Point mutations in a helical minibinder against FlgN

The binder covers a long, entirely helical surface of FlgN, a flagellar protein from Hyphomicrobiales. Leucines, alanines and aromatic residues make up much of this surface, with charged and polar side chains interspersed among them.

The target sequence, which may be one domain of the protein, is: MNDEVKRISQAIKSRDEAEMLLRRIGDSMVKLVQIFEKETKLVEAGQISRAAQLTQEKTDLAAMYLREIELLKSNAGFIGQTVPVLVDELRRAHQTFREILSHNLRVVATAQSVAEGIMRGASEEAARKSSPQGYGSNGKVAAPARGGRPVMVSRAS

The starting binder has 85 residues, forming two helices and a C-terminal loop: MDEDFEEIAERLGKLIVEFEELLKEYEDGDDDDEENRRRIEMLKQALDYVKALLKTVRKFMPIFDLIDDLYPKRKNKKKKDDDIF

The two are predicted to dock like this:
Amino acid sequence: MNDEVKRISQAIKSRDEAEMLLRRIGDSMVKLVQIFEKETKLVEAGQISRAAQLTQEKTDLAAMYLREIELLKSNAGFIGQTVPVLVDELRRAHQTFREILSHNLRVVATAQSVAEGIMRGASEEAARKSSPQGYGSNGKVAAPARGGRPVMVSRAS
Amino acid sequence: MDEDFEEIAERLGKLIVEFEELLKEYEDGDDDDEENRRRIEMLKQALDYVKALLKTVRKFMPIFDLIDDLYPKRKNKKKKDDDIF
Repeated sequence: MNDEVKRISQAIKSRDEAEMLLRRIGDSMVKLVQIFEKETKLVEAGQISRAAQLTQEKTDLAAMYLREIELLKSNAGFIGQTVPVLVDELRRAHQTFREILSHNLRVVATAQSVAEGIMRGASEEAARKSSPQGYGSNGKVAAPARGGRPVMVSRAS
Repeated sequence: MDEDFEEIAERLGKLIVEFEELLKEYEDGDDDDEENRRRIEMLKQALDYVKALLKTVRKFMPIFDLIDDLYPKRKNKKKKDDDIF
């Protein structure tokens, strides 16, 4: 049997190996939580392009976590018999991780609404400039004292 | 609570479609307007982010399904696979 990481089906055959796998999974979850929190803050601040820069690291961590979970599944009988208390701890950590991911996704859905507002604000400005008279019949023009939402219309440039 | 993840992924997918449709309308507009171009570029970056996020969530969904299959106490929506935990 070739144990040089041949594949996902690398066997876990000792308590120490099972414990190390569960520790790696926990470590991967912690790293993912940290990047979710960083992403959430950037999205809430409207910094969509900077949040997008976290995507590669997040995807790499997810792939590592997936490989580790697949290895756990491939050895589930042995691990469940050998370290049942650690498995129960992992179950609880998994429930917490789901909540954190779910929260992150709701924040991202909110950020999509922010980005959509940016698009809508841009569309309204373009429509005002290119067309017409029907819109601004009240005499106020787009003066500098405009109180729009800063994130939606702010352009750093 | 697996349904929360699937619901969120569906909402992100709908958002992507809506962004793509809206972006297409902007791209069909005035190509020479520099402000329009900058807005298109900002929206493309946001769309790329939402797409990348959906890909990440969809990678996590199989992981959580696998973990749920490992913990048969999750019940009972379908067969318990009781093979390990």

All structures and outcomes here come from computational prediction rather than measurement, and real binding may differ. Each design adds one mutation to the baseline, the best binder so far, and is compared with it. Mutations always refer to the binder.

The first design, E18Q, is predicted to be tolerated, with no clear gain or loss. It removes a charge from the first helix, at a position where neither glutamate nor glutamine makes a persistent contact with the target in this background. The binder's tail loses contact with target A76 and G80, apparently at little cost. The starting sequence remains the baseline.

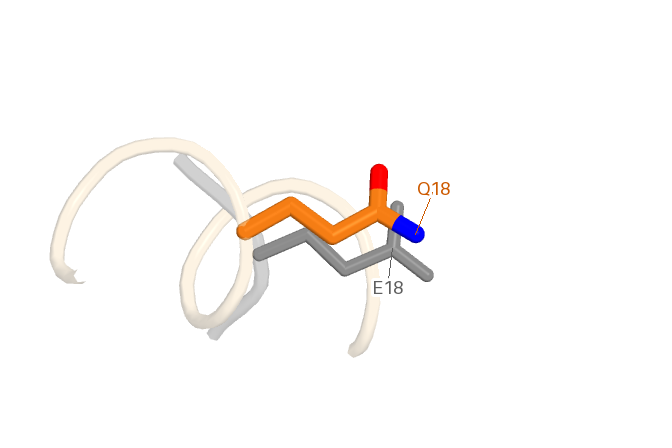
E18Q, with the old binder overlaid on the new pose and no target residue near enough to draw; close-ups show the old side chain in gray, the new one in orange and target residues in blue. These views use one predicted model apiece and draw its polar contacts as dashes; the discussion ignores those that don't recur across predictions.

F64W, in the second helix, performs about as well as the baseline in silico. The phenylalanine lies against target F97, R98 and L101, whereas the larger tryptophan keeps only L101. The binder repositions and loses salt bridges to target R98 and E125. The extra bulk seems to be accommodated without benefit, and the mutation is not kept.

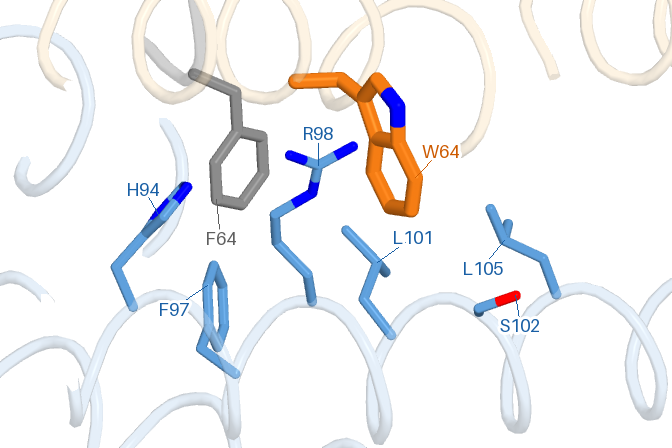
F64W with target H94, F97, R98, L101, S102 and L105.

L12F is predicted to improve binding. The leucine, in the first helix, only grazes target V108, while the phenylalanine rests against target A109. An alanine leaves room on a helix surface, and the ring plausibly fills space that leucine could not. The binder also settles differently: its V50 meets target Q112 and its F60 meets target Y65, although its R39 loses the salt bridge to target E125. The gain may therefore be partly indirect. This design becomes the baseline.

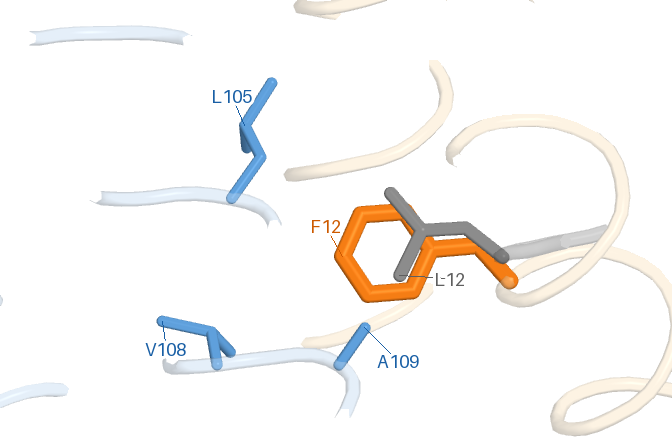
L12F with target L105, V108 and A109.

L43K is predicted to be severely damaging. The leucine, in the second helix, makes a hydrophobic contact with target M119, and with lysine the complex can no longer be modelled reliably. New contacts cannot be read, but a charged group is probably a poor neighbour for the methionine.

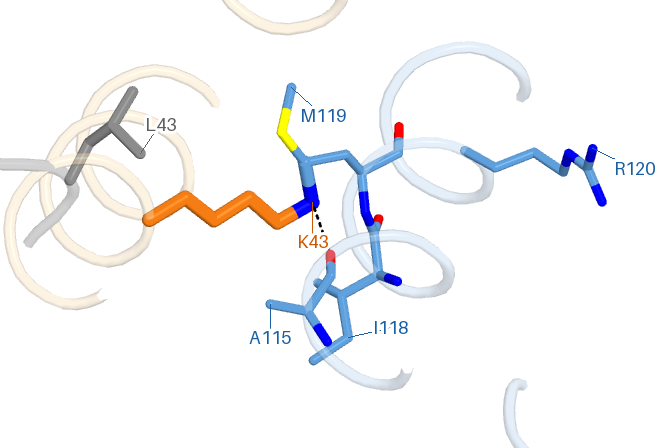
L43K with target A115, I118, M119 and R120.

Y49R underperforms by a wide margin in silico. This second-helix tyrosine hydrogen bonds to target E39 while lying against target I48, A52 and V108. Arginine retains only I48 and the binder moves. Although arginine could in principle pair with E39, no such salt bridge appears. The site seems to suit a ring that covers nonpolar residues and presents a hydroxyl at its tip.

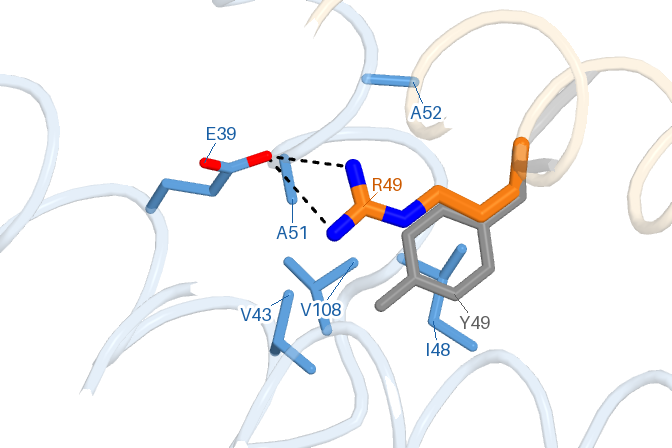
Y49R, with the old binder overlaid on the new pose, and target E39, V43, I48, A51, A52 and V108.

L43I is predicted to impair binding, though less than lysine at the same position. Isoleucine is as hydrophobic as leucine, yet it loses the contact with target M119, and the binder is displaced, its V50 leaving target Q112. Shape thus appears to matter as well as polarity, since isoleucine branches nearer the backbone and carries its bulk differently.

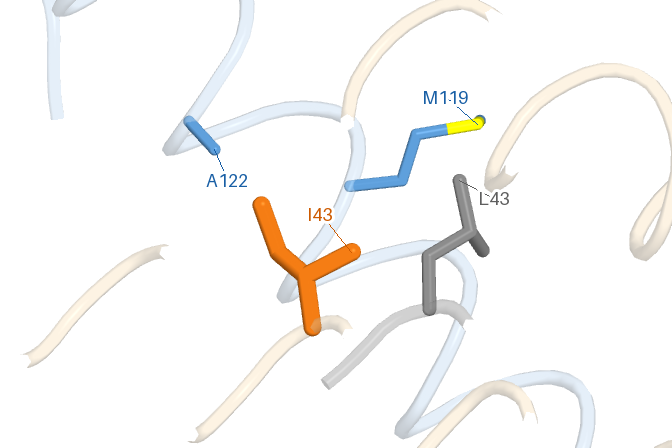
L43I with target M119 and A122.

With L15V, in the first helix, the design falls far below the baseline in silico. Valine still touches target Q112, as leucine does, so the local contact explains little. The binder changes position, however, and distant hydrogen bonds disappear, from binder F64 to target H94 and from binder Y71 to target A76. The shorter side chain may alter how the whole helix sits, and valine is also less favorable in helices.

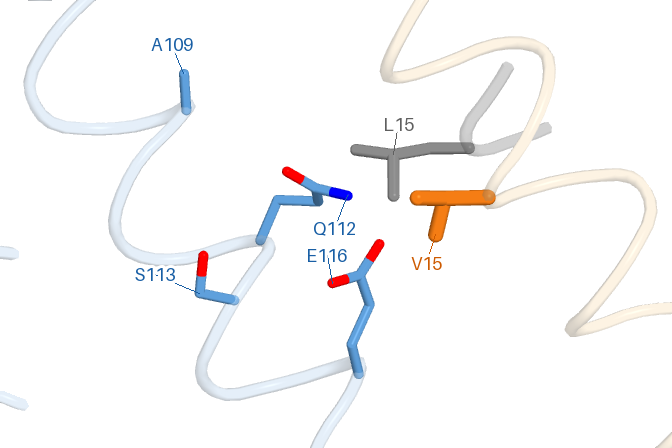
L15V with target A109, Q112, S113 and E116.

L15F is predicted to impair binding severely. The leucine's contact with target Q112 gives way to a model with no dependable placement of the binder, perhaps because the rigid ring does not fit. With both a smaller and a larger hydrophobic residue faring poorly, position 15 appears to need a close match in size and shape.

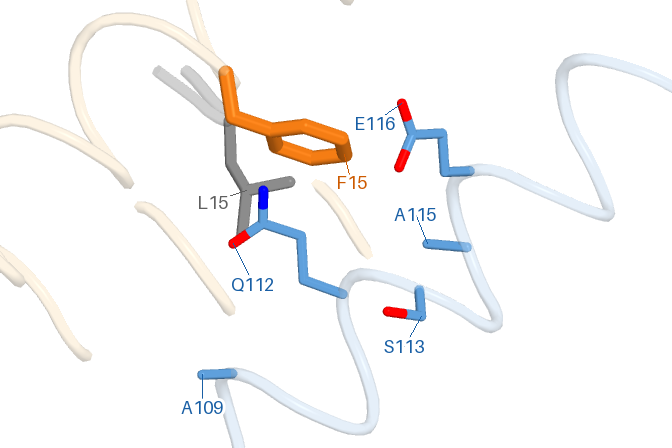
L15F with target A109, Q112, S113, A115 and E116.

I67T, near the end of the second helix, is predicted to be highly damaging. Isoleucine lies against target R91 and H94, whereas threonine only brushes target R98. The neighbouring binder residues L66 and L70 also lose target K73. Arginine and histidine offer carbon chains and flat faces for a nonpolar partner, which the smaller, more polar threonine probably covers poorly.

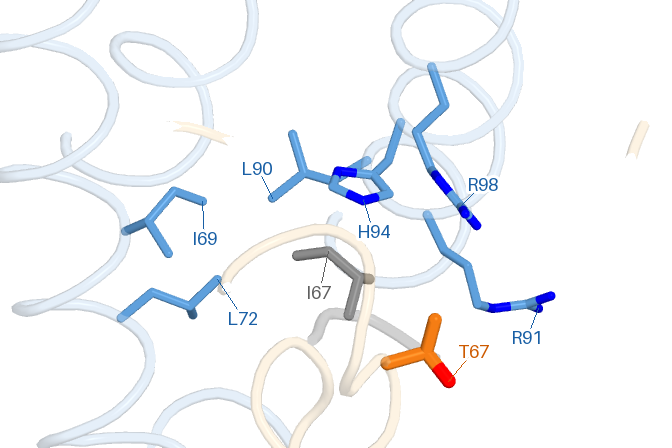
I67T with target I69, L72, L90, R91, H94 and R98.

F5H greatly underperforms in silico. Near the start of the first helix, the phenylalanine covers target L101, S102 and L105, and with histidine the binding arrangement becomes too uncertain to interpret. Histidine is also a flat ring, but a smaller and more polar one, so the leucine patch likely needs hydrophobicity rather than just an aromatic shape.

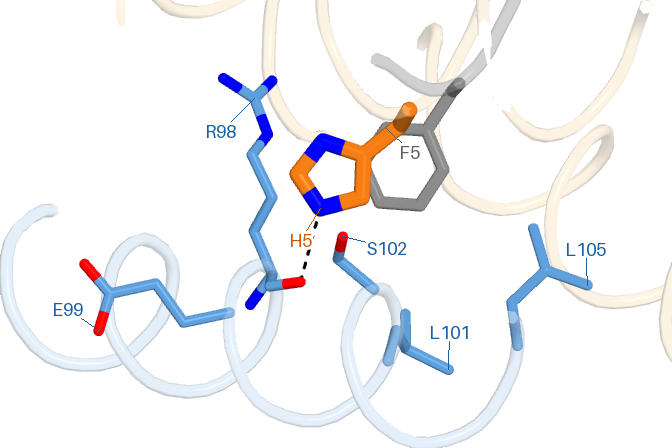
F5H with target R98, E99, L101, S102 and L105.

K59R, in the second helix, is predicted to impair binding despite preserving the charge. Lysine lies along target L66, while arginine turns to target T59 and A62. The binder shifts, losing the salt bridge from its D4 to target R106 and the contact from its L15 to target Q112. The broader end of arginine may be harder to fit here without moving the helices.

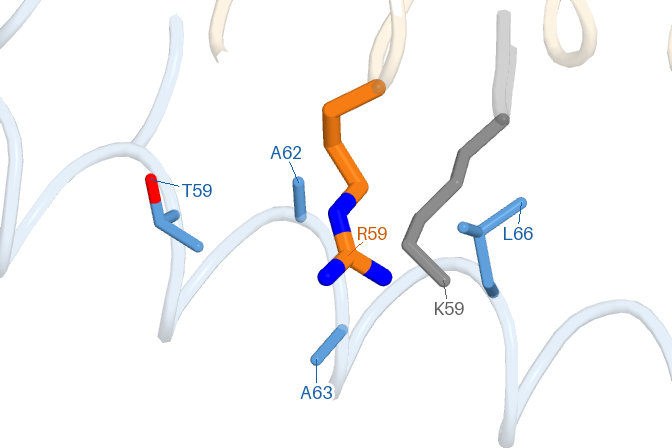
K59R with target T59, A62, A63 and L66.

K55E strongly outperforms the baseline in silico. Neither side chain at this second-helix position has a lasting contact with the target, so direct contacts do not explain the gain. Elsewhere, binder R11 gains a hydrogen bond to target T110, binder E18 and L22 come against target E116 and R120, and binder K73 no longer has its charge close to target R91. The charge reversal may act through longer-range electrostatics or the binder's own structure. K55E joins L12F in the baseline.

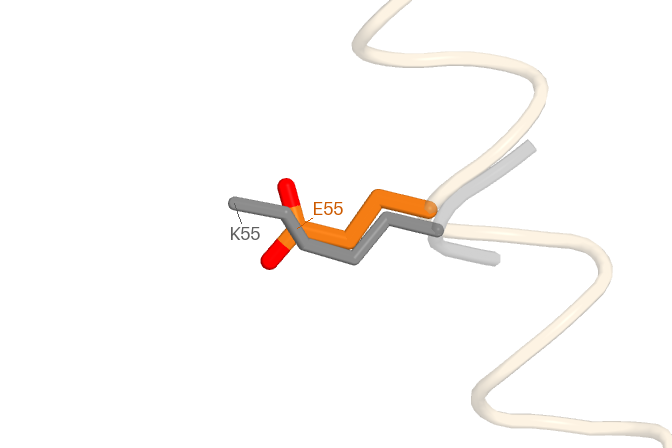
K55E, with no target residue near enough to draw.

A46S is predicted to be tolerated, leaving the outcome essentially unchanged. Alanine, in the second helix, only skims target Q112, and serine similarly skims Q112 and M119. A small hydroxyl seems acceptable at such a loose contact but adds no hydrogen bond to the target. The baseline keeps alanine.

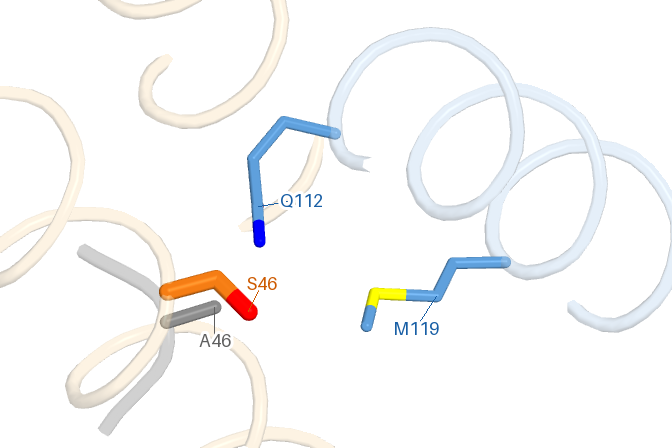
A46S with target Q112 and M119.

For E25F, a large loss of binding is predicted. The glutamate, late in the first helix, hydrogen bonds to target S123. Phenylalanine cannot replace that bond and finds no stable partner of its own. Other first-helix contacts go too, including the hydrogen bond from binder R11 to target T110, suggesting that this polar link helps hold the helix in place.

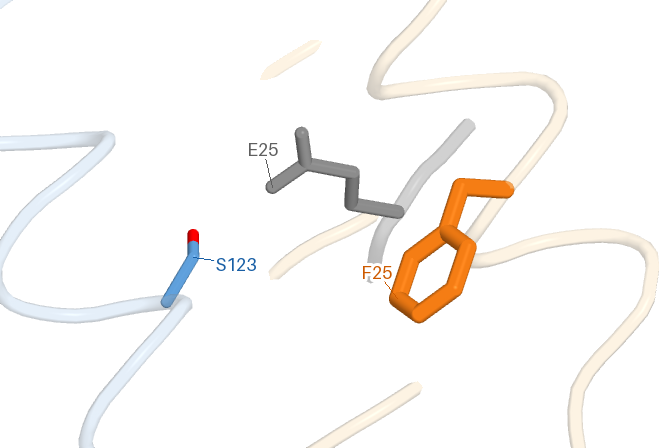
E25F with target S123.

F60M underperforms substantially in silico. In the middle of the second helix, the phenylalanine sits in a pocket formed by target L32, A62, Y65, F97 and L101. Methionine keeps only A62 and F97. Although hydrophobic, its narrow, flexible chain probably cannot fill a space that suits a broad ring among aromatic neighbours.

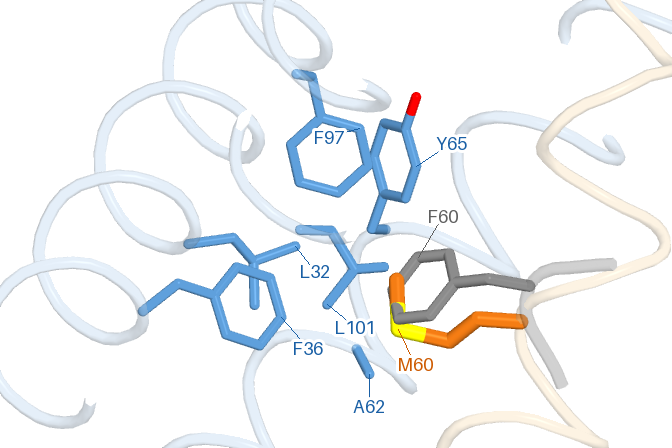
F60M with target L32, F36, A62, Y65, F97 and L101.

K75D is predicted to be neutral. This loop position does not engage the target consistently as either lysine or aspartate, and the mutation is not retained. Exchanging a lysine for an acid away from the interface thus does not always reproduce the gain seen at position 55.

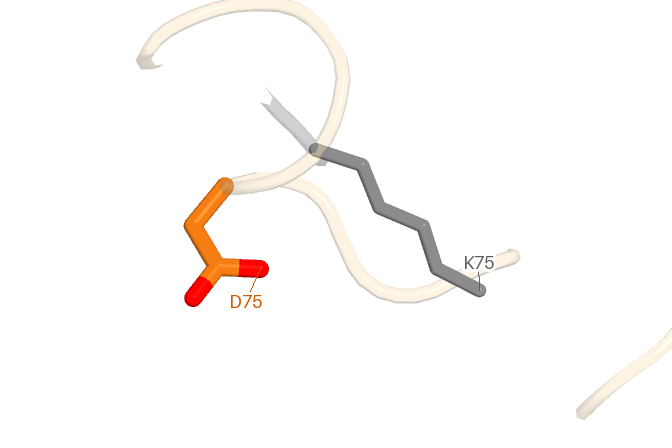
K75D, with the old binder overlaid on the new pose and no target residue near enough to draw.

E18V is predicted to be very damaging. In the current baseline, the glutamate lies against target E116 despite their like charges. Valine removes that repulsion but hardly reaches E116, and binder Y71 loses its hydrogen bond to target A76. Since glutamine was tolerated in the starting background, side-chain length, polarity or helix preference may matter more here than charge.

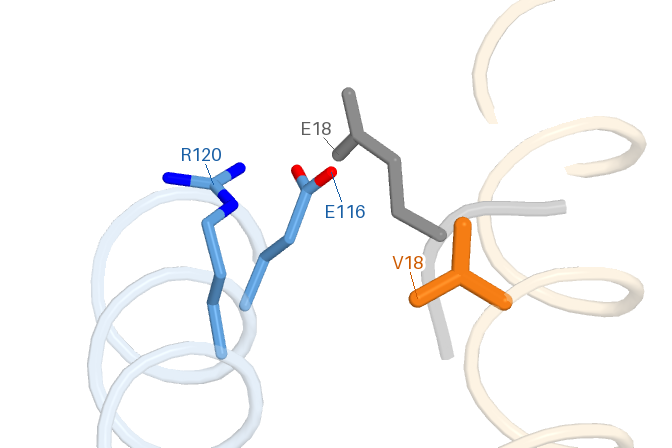
E18V with target E116 and R120.

Y71V, just past the second helix, is predicted to impair binding greatly. The tyrosine reaches among target L72, A76, G80 and V87 and hydrogen bonds to the backbone of A76, while its own backbone bonds to target R91. Valine touches only V87 and R91 and makes neither bond. It seems too short to anchor the loop in this recess.

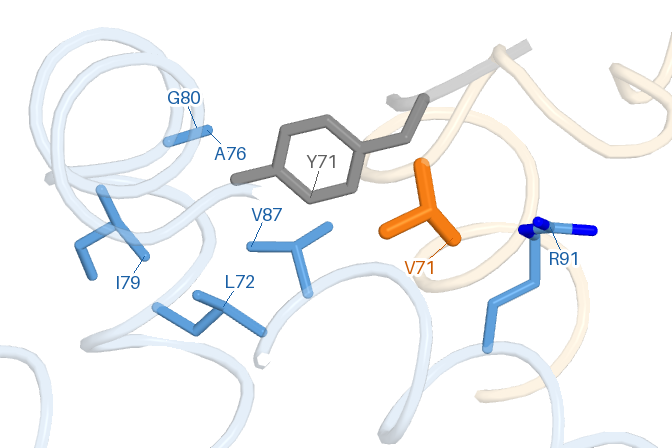
Y71V with target L72, A76, I79, G80, V87 and R91.

The best design overall carries L12F and K55E. It far outperforms the starting binder in silico, and its interface is predicted with confidence.

Its sequence is: MDEDFEEIAERFGKLIVEFEELLKEYEDGDDDDEENRRRIEMLKQALDYVKALLETVRKFMPIFDLIDDLYPKRKNKKKKDDDIF

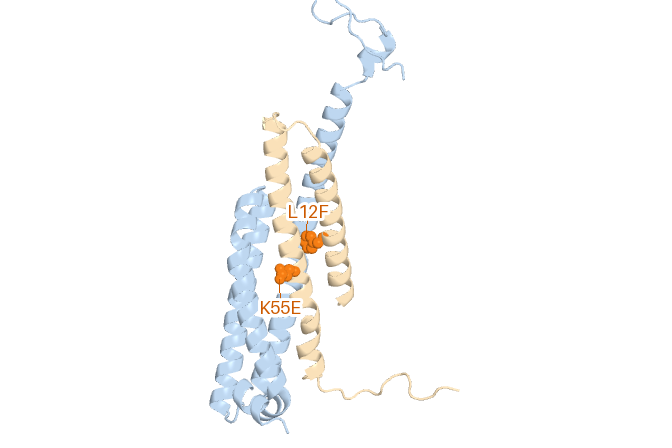
The final complex, with the target in pale blue, the binder in pale orange and the side chains changed by L12F and K55E as orange spheres.

Taken together, the predictions favor a binder with aromatic anchors spread along this surface. Binder F5 and F12 cover the target helix from L101 to A109, and binder F60 fills the pocket lined by target L32, Y65 and F97. Tyrosines at binder positions 49 and 71 combine nonpolar contact with hydrogen bonds, to target E39 and the backbone of target A76 respectively. Between these anchors, the preferred side chains are leucine at 15 against target Q112, leucine at 43 against target M119, isoleucine at 67 against target R91 and H94, and lysine at 59 along target L66.

At the edges, the predictions favor a hydrogen-bonding residue at binder position 25 for target S123, a long polar side chain at 18, and glutamate at 55, although the reason for the last is unclear. The final model also pairs binder D4 and E7 with target R106, and binder D65 and D68 with target R98, but these acids were not varied. Binder positions 46, 64 and 75 accept the substitutions tried, without gain. The changes to avoid are shrinking the anchors, putting polar or charged groups in place of hydrophobic contacts, and making the polar edge hydrophobic. Even conservative exchanges, such as leucine to isoleucine or lysine to arginine, can weaken predicted binding.